Client: A tryptophan beside a histidine marks this site on a DUF488 domain-containing protein. What suits a nanobody here?

Target: MSAKVPNTNVRLKRAYETPAADDGARILVDRLWPRAVSKQALALDKWMKDIAPSTGLRRWFEHDPGRWHEFCRRYAAEVQEHQDLLDELRARARKGRITLVFSARDEVHNDAVALRDFILHGLADREDAKVQRK

Starting nanobody: EVQLVESGGGLVQAGGSLRLSCAASGFTSIIRFADWYRQAPGKQRVVVASIYLDGGPLYSNSVKGRFTISRDNAKNTVYLQMNSLKPEDTAVYYCAALSSLSIRSLGGYWGQGTQVTVSS

The predicted pose of the binder on its target:
């Protein structure tokens, strides 16, 4: 059985929220540095800019509700080209909590939310949980 | 064939409650993301709430504390419990769902919408 990533081990926080002691490894997943936030304020363990969506994909999406699901598919395809980075995130999250730091104003539909799903559940289609335990 | 069917809308007085349902059929993979959106007349459709495979819901600020999204995987149904309704909640409510991350899959699926009208 491949090691499952506990869902509580992948936290999401906006860059403008105060870091907490229990955030674990703090990883910035934006391509660009958040505006008006110092390095000290972010308290990052890593800036993984290459896991972020391409600039073209981000501009195409622009948080349009009609594009959210297609964004998730296109972003998943981009993350497949960085499987080493996804594997690193999964390995870290198996060992302890990680916090994905992002700057998007839309806290419901953003790339960090999609990336959390990819970390927890992989990129392949998921069958019913009962079937997947085998 | 994939279908999403919303129900549970209606007319309610301010302060009242409604429960919306989104019945999903025809999906061959587990739903990874399900969302409720709303669209007021003449306005853009906006997200209200999202729920994920592991049940970690997210809400827009305008509905936090008043609305609850949930899912019943056995019935393949997503719900939106709306409490303390306000006239500004008046809109057509749509559900949407995503089960496959394959770029070769069809796009996301949307229901036809259910009208919620909140009178003062």
């Amino acid at each position: 059985m491949s090691a499952k990533v506990p869902n509580t081990n992948v936290r999401l926080k906006r860059a403008y929220e105060t870091p907490a002691a229990d955030d674990g490894a703090r990883i910035l997943v934006d391509r660009l540095w958040p505006r008006a936030v110092s390095k000290q304020a972010l308290a990052l363990d890593k800036w993984m800019k290459d896991i972020a969506p391409s600039t073209g994909l981000r501009r195409w999406f622009e948080h349009d509700p009609g594009r959210w699901h297609e964004f998730c598919r296109r972003y998943a395809a981009e993350v497949q080209e960085h499987q080493d980075l996804l594997d690193e995130l999964r390995a870290r999250a198996r060992k302890g909590r990680i916090t994905l730091v992002f700057s998007a104003r839309d806290e419901v539909h953003n790339d960090a939310v999609a990336l959390r799903d990819f970390i927890l559940h992989g990129l392949a289609d998921r069958e019913d949980a009962k079937v997947q335990r085998k | 064939e994939v279908q999403l069917v919303e129900s549970g809308g209606g007319l309610v007085q301010a302060g009242g409650s409604l429960r919306l349902s989104c019945a999903a059929s025809g999906f061959t993979s587990i739903i990874r993301f399900a969302d409720w959106y709303r669209q007021a007349p003449g306005k853009q459709r906006v997200v209200v709430a999202s729920i994920y495979l592991d049940g970690g819901p997210l809400y827009s600020n305008s509905v936090k504390g008043r609305f609850t999204i949930s899912r019943d995987n056995a019935k393949n149904t997503v719900y939106l419990q709306m409490n303390s309704l306000k006239p500004e909640d008046t809109a057509v409510y749509y559900c949407a769902a995503l089960s496959s991350l394959s770029i070769r899959s069809l796009g996301g699926y949307w229901g036809q919408g259910t009208q919620v009208t909140v009178s003062s």

Consultant: Every structure here is modelled, and every binding outcome is a prediction from those models, not a measurement. Numbering is sequential along each chain, without an antibody scheme. Initially, binder Arg32 forms a salt bridge with target Asp117, binder Asp35 hydrogen-bonds to target His69 and His109, and binder Leu101 rests on a hydrophobic patch.

Client: Sort p.Ile30Leu with p.Ile103Pro into one of three bins: stronger binder, weaker binder, or no change.

Consultant: Stronger binder, by prediction, so this becomes the working design. In CDR1, Leu30 keeps the backbone hydrogen bond to target Arg126 and adds packing against Asp128. In CDR3, Ile103 only grazes the target, whereas Pro103 hydrogen-bonds through its backbone to target Arg73. Proline may steady the loop, but either change could be responsible.

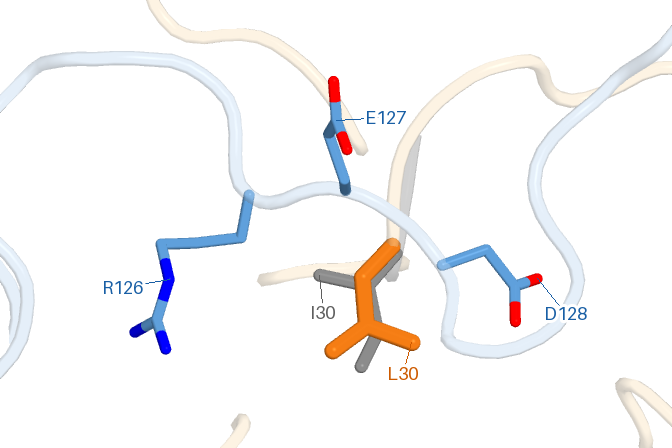
Binder p.Ile30Leu beside target Arg126 and Asp128, with the old side chain gray, the new orange and target residues blue. In every panel, a dashed line is a polar contact in that particular model; the text follows the consensus of the predictions, so the two can differ.

Client: So if I introduce p.Arg32Lys and p.Ser105Gly, does binding go down?

Consultant: Yes, predicted binding drops sharply, with no reliable placement of the nanobody. Arg32 in CDR1 pairs with target Asp117 and hydrogen-bonds to the target backbone at Gly122 and Ala124. Lysine keeps the charge but probably cannot reproduce that network. Ser105 in CDR3 bonds to target Arg73 through backbone, which glycine retains.

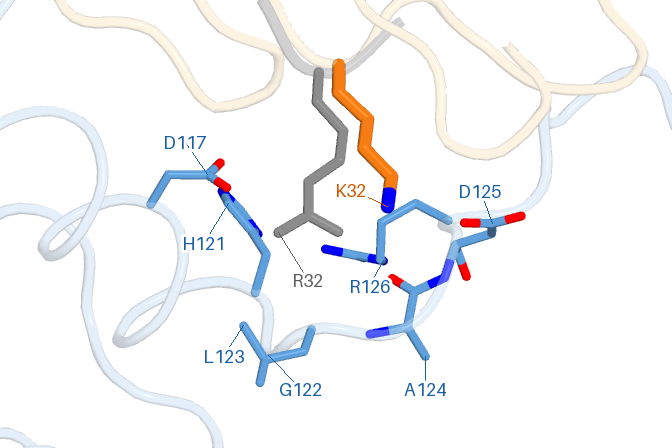
Binder p.Arg32Lys, overlaid on the earlier pose, near target Asp117, Gly122 and Ala124.

Client: Does the nanobody bind better with p.Leu30Pro and p.Ser105Gly?

Consultant: No, it is predicted to bind about the same, and the working design stays. Pro30 loses the bond to target Arg126, Gly105 merely brushes target Arg73, and binder Phe33 trades target Trp68 for His69. Since Gly105 is tolerated here, Lys32 is the likelier cause of the previous drop.

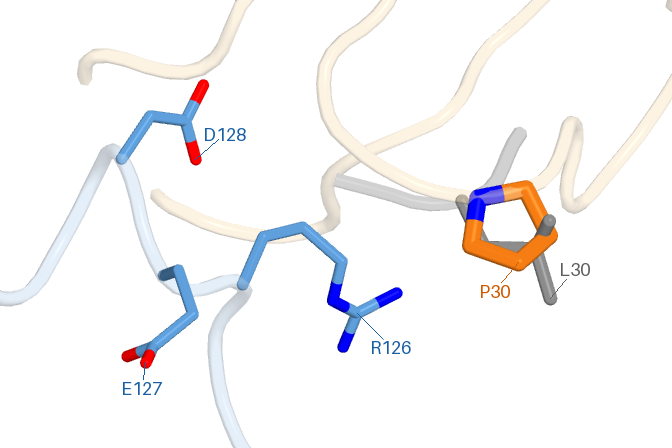
Binder p.Leu30Pro near target Arg126, Glu127 and Asp128.

Client: How would binding shift with p.Asp35Ser and p.Leu53Met?

Consultant: It would likely weaken greatly, and no trustworthy complex emerges. Asp35 in CDR1 links target His69 and His109; serine, shorter and uncharged, probably cannot span them. Replacing CDR2's Leu53, which lies against target His121 and Arg126, may also contribute.

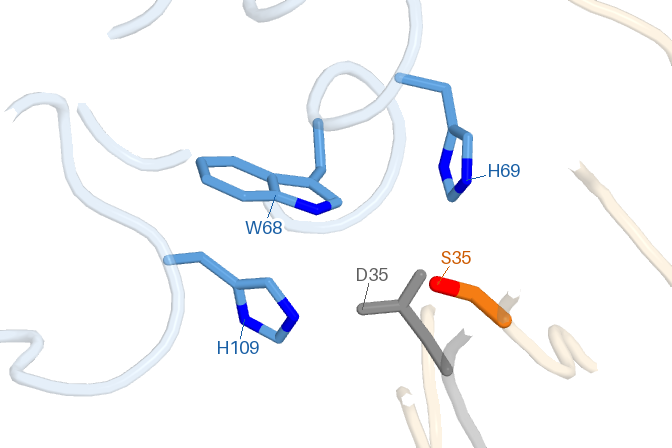
Binder p.Asp35Ser near target Trp68, His69 and His109.

Client: Would p.Ala97Tyr with p.Leu98His help or hurt the interaction?

Consultant: Hurt badly, the prediction says, leaving no dependable binding arrangement. In CDR3, Ala97 skims target His69, while Leu98 sits against target His69 and Arg73. A bulky tyrosine could crowd this spot, and a polar histidine could spoil the packing.

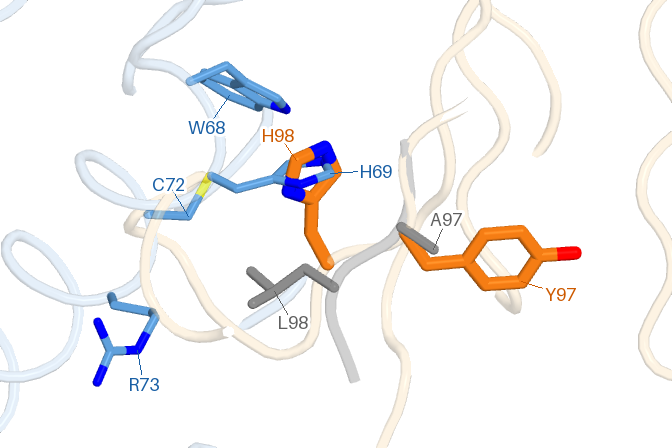
Binder p.Ala97Tyr and p.Leu98His, overlaid on the earlier pose, near target His69 and Arg73.

Client: Tell me whether p.Tyr59Thr with p.Leu101Ile affects binding.

Consultant: It seems to: predicted binding weakens. Leu101 in CDR3 nestles among target Cys72, Ala76, Phe118 and Leu123, but Ile101 holds no stable contact, and the nanobody shifts. Thr59 in CDR2 also loses a faint contact with target Val108. Isoleucine branches nearer the backbone, which may fit the patch poorly despite similar hydrophobicity.

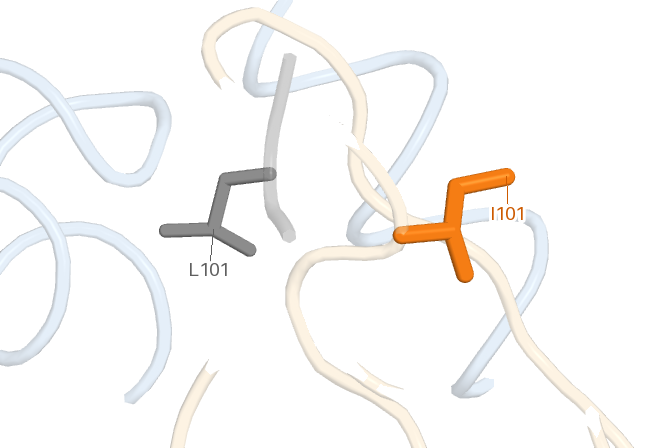
Binder p.Leu101Ile, with the old binder overlaid on the new pose and no target residue close enough to draw.

Client: Where does p.Leu30Asn with p.Ser105Asn fall: stronger, weaker, or no change?

Consultant: Much weaker, as modelled. Binder Asn30 lets go of target Arg126 and Asp128, while Asn105 touches target Arg73 without the backbone bond. Binder Arg32 also loses its bond to target Ala124. The Pro30 and Gly105 variant tolerates similar losses, so contacts don't fully explain this drop.

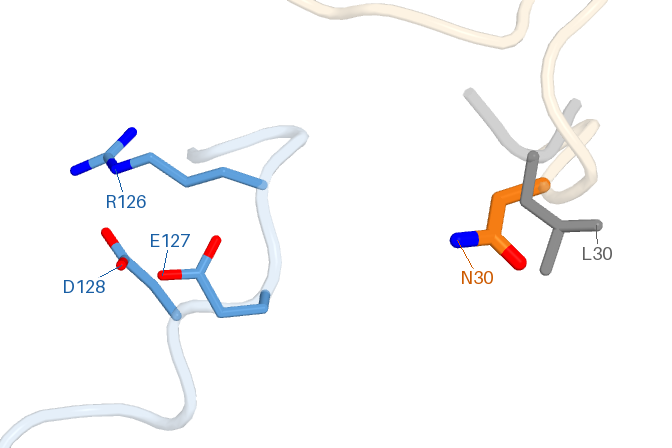
Binder p.Leu30Asn near target Arg126, Glu127 and Asp128.

Client: If I introduce p.Phe33Trp and p.Leu58Asn, does binding go down?

Consultant: Yes, computed binding falls steeply. In CDR1, Trp33 keeps target Cys72 and Asp117 but loses Trp68. In CDR2, Asn58 keeps target Val108 but loses Val113, and binder Asp54 loses its salt bridge to target Arg116. Both the larger ring and a polar group facing valines are plausible causes.

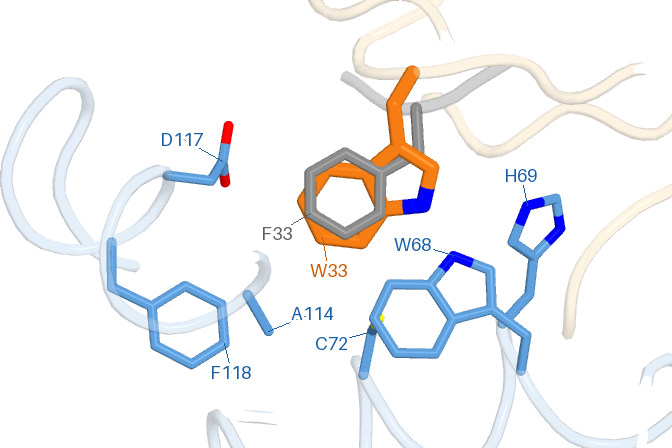
Binder p.Phe33Trp near target Trp68, Cys72 and Asp117.

Client: Is binding better with p.Phe27Leu and p.Ala97Arg?

Consultant: No, it is predicted to be far worse, without a credible bound structure. Phe27 in CDR1 has no lasting target contact, though it may support its loop. Arg97, like tyrosine earlier, would put bulk near target His69, suggesting little room there.

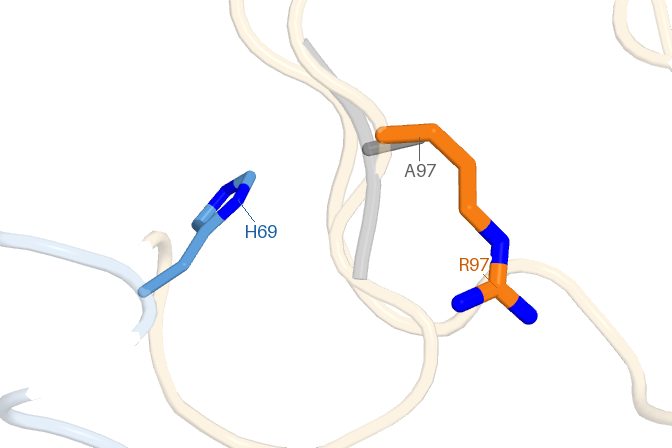
Binder p.Ala97Arg, overlaid on the earlier pose, near target His69.

Client: How would binding shift if the nanobody took on p.Ser29Leu and p.Arg32Thr?

Consultant: It would likely weaken severely; the model cannot place this variant with confidence. Ser29 in CDR1 only brushes target Asp125, Arg126 and Asp128, so suspicion falls on binder Thr32, which lacks the reach and charge to pair with target Asp117.

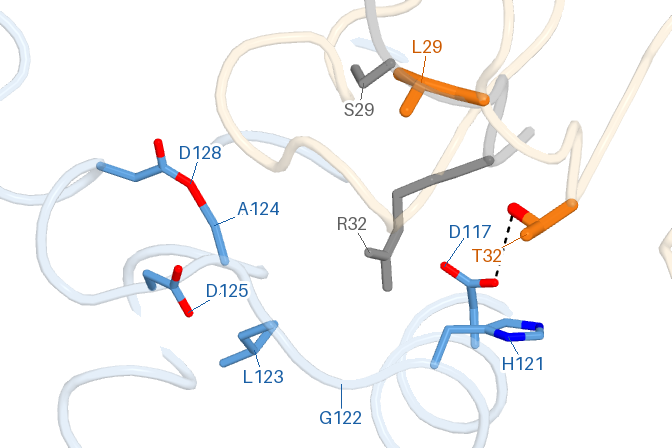
Binder p.Ser29Leu and p.Arg32Thr near target Asp117, Asp125 and Asp128.

Client: Would p.Leu30Phe with p.Asp35Asn help or hurt?

Consultant: Hurt, and by a large predicted margin. Binder Phe30 loses target Arg126, and binder Asn35 only grazes target Trp68 and His69, bonding to neither histidine. The nanobody shifts, separating framework Tyr37 from target His109. Asparagine nearly matches aspartate in size, hinting that the carboxylate itself matters.

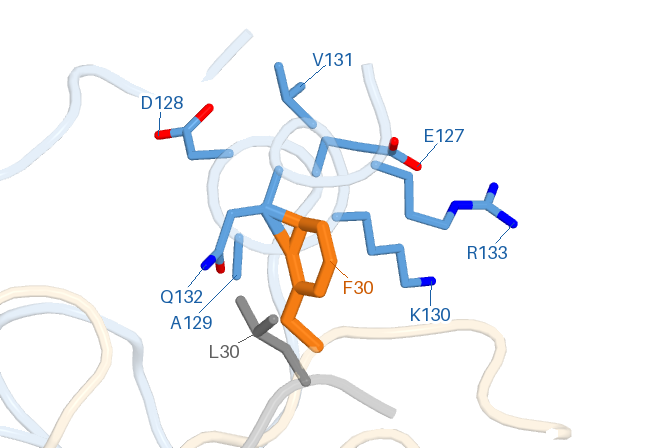
Binder p.Leu30Phe near the target stretch from Glu127 to Arg133.

Client: Tell me whether p.Ala34Gly with p.Leu98Ile affects binding.

Consultant: It seems to: predicted binding improves, and both changes join the working design. Binder position 34 has no consistent target contact either way, and Ile98 keeps target His69 while losing Arg73. The gains lie along CDR1, where Thr28 and Leu30 pair backbone to backbone with target Val131 and Ala129, although contacts with target Asp128 and Ala124 lapse. Glycine may let the loop resettle, but its effect isn't isolated.

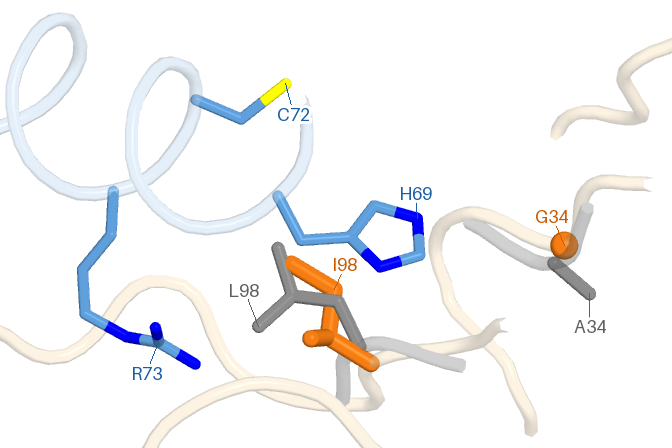
Binder p.Ala34Gly and p.Leu98Ile with target His69, Cys72 and Arg73.

Client: Sort p.Phe33Leu with p.Asp54Ile: stronger, weaker, or no change.

Consultant: Far weaker in prediction, with no convincing complex. Binder Phe33 touches target Trp68, Cys72, Ala114 and Asp117. Asp54 in CDR2 hydrogen-bonds to target Asn7 and forms a salt bridge with target Arg116. An isoleucine side chain can do neither, which may explain the loss, though Leu33 could share the blame.

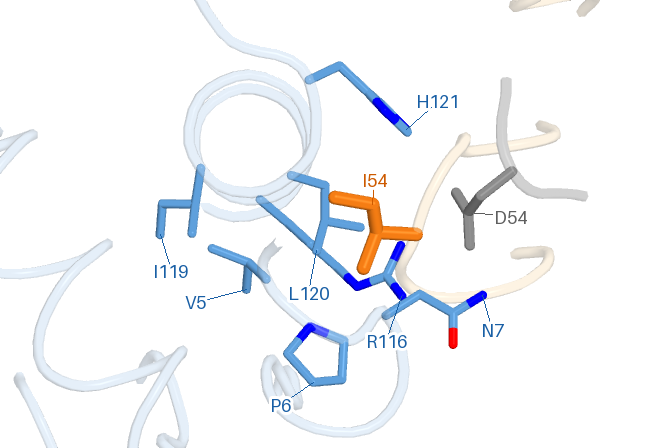
Binder p.Asp54Ile, overlaid on the earlier pose, near target Asn7, Arg116 and His121.

Client: So with p.Thr28Gln and p.Phe33Trp, does binding go down?

Consultant: Yes, modelled binding drops heavily. Binder Gln28 preserves the backbone bond to target Val131. Binder Trp33 gains target Phe118 but loses Trp68 and Ala114. Both tryptophan variants fare badly, suggesting the ring is too large here.

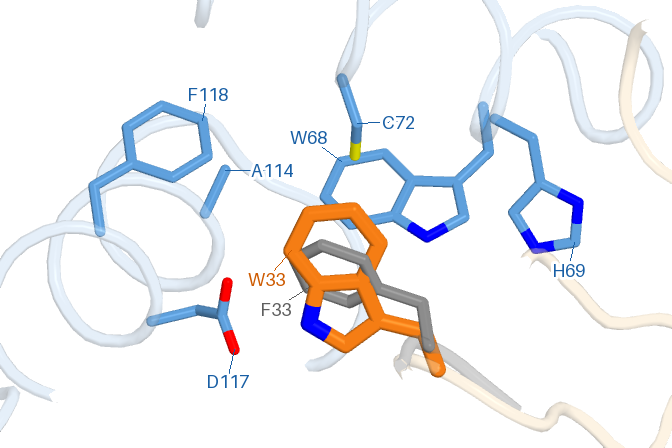
Binder p.Phe33Trp near target Trp68, Ala114 and Phe118.

Client: Does the nanobody bind better with p.Phe33Ile and p.Gly56Phe?

Consultant: Yes, it is predicted to bind better, and both changes are kept. Binder Ile33 holds target Cys72 and gains His69, giving up Trp68, Ala114 and Asp117, while binder Tyr52 now hydrogen-bonds to target Trp68. In CDR2, where Gly56 makes no regular contact, Phe56 lies against target Leu12 and Arg116. That added packing may drive the gain, but the two changes can't be separated.

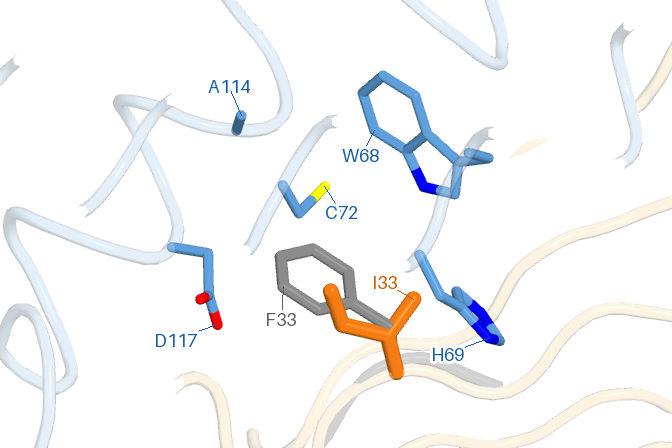
Binder p.Phe33Ile near target Trp68, His69 and Cys72.

Client: Which design comes out best overall?

Consultant: The one carrying p.Ile30Leu, p.Phe33Ile, p.Ala34Gly, p.Gly56Phe, p.Leu98Ile and p.Ile103Pro. Its predicted binding is far better than the start's, and its interface is modelled confidently.

Final nanobody: EVQLVESGGGLVQAGGSLRLSCAASGFTSLIRIGDWYRQAPGKQRVVVASIYLDGFPLYSNSVKGRFTISRDNAKNTVYLQMNSLKPEDTAVYYCAAISSLSPRSLGGYWGQGTQVTVSS

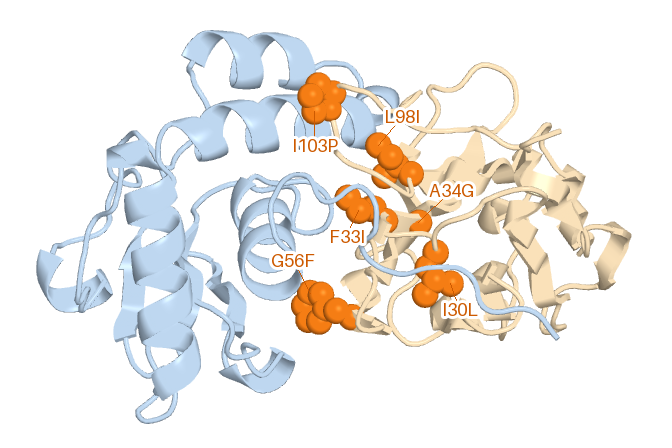
The final complex, with the target pale blue, the binder pale orange and side chains differing from the start as orange spheres.

Client: What does this target want from a binder?

Consultant: Because changes come in pairs, single-position preferences are inferences. The predictions favor charged anchors on the binder: Arg32 for target Asp117, Asp35 for target His69 and His109, and Asp54 for target Asn7 and Arg116.

Around them, they favor well-fitted hydrophobic side chains: Ile33 and Ile98 by target His69, Phe56 against target Leu12 and Arg116, Leu58 over target Val108 and Val113, and Leu101 in the patch around target Phe118. Backbone bonds complete the interface, from CDR1 to target Ala129 and Val131, and from the CDR3 stretch around Pro103 to target Arg73.

They disfavor tryptophan at binder position 33, bulk at 97, polar replacements at 58 or 98, and even close substitutes such as Lys32, Asn35 and Ile101.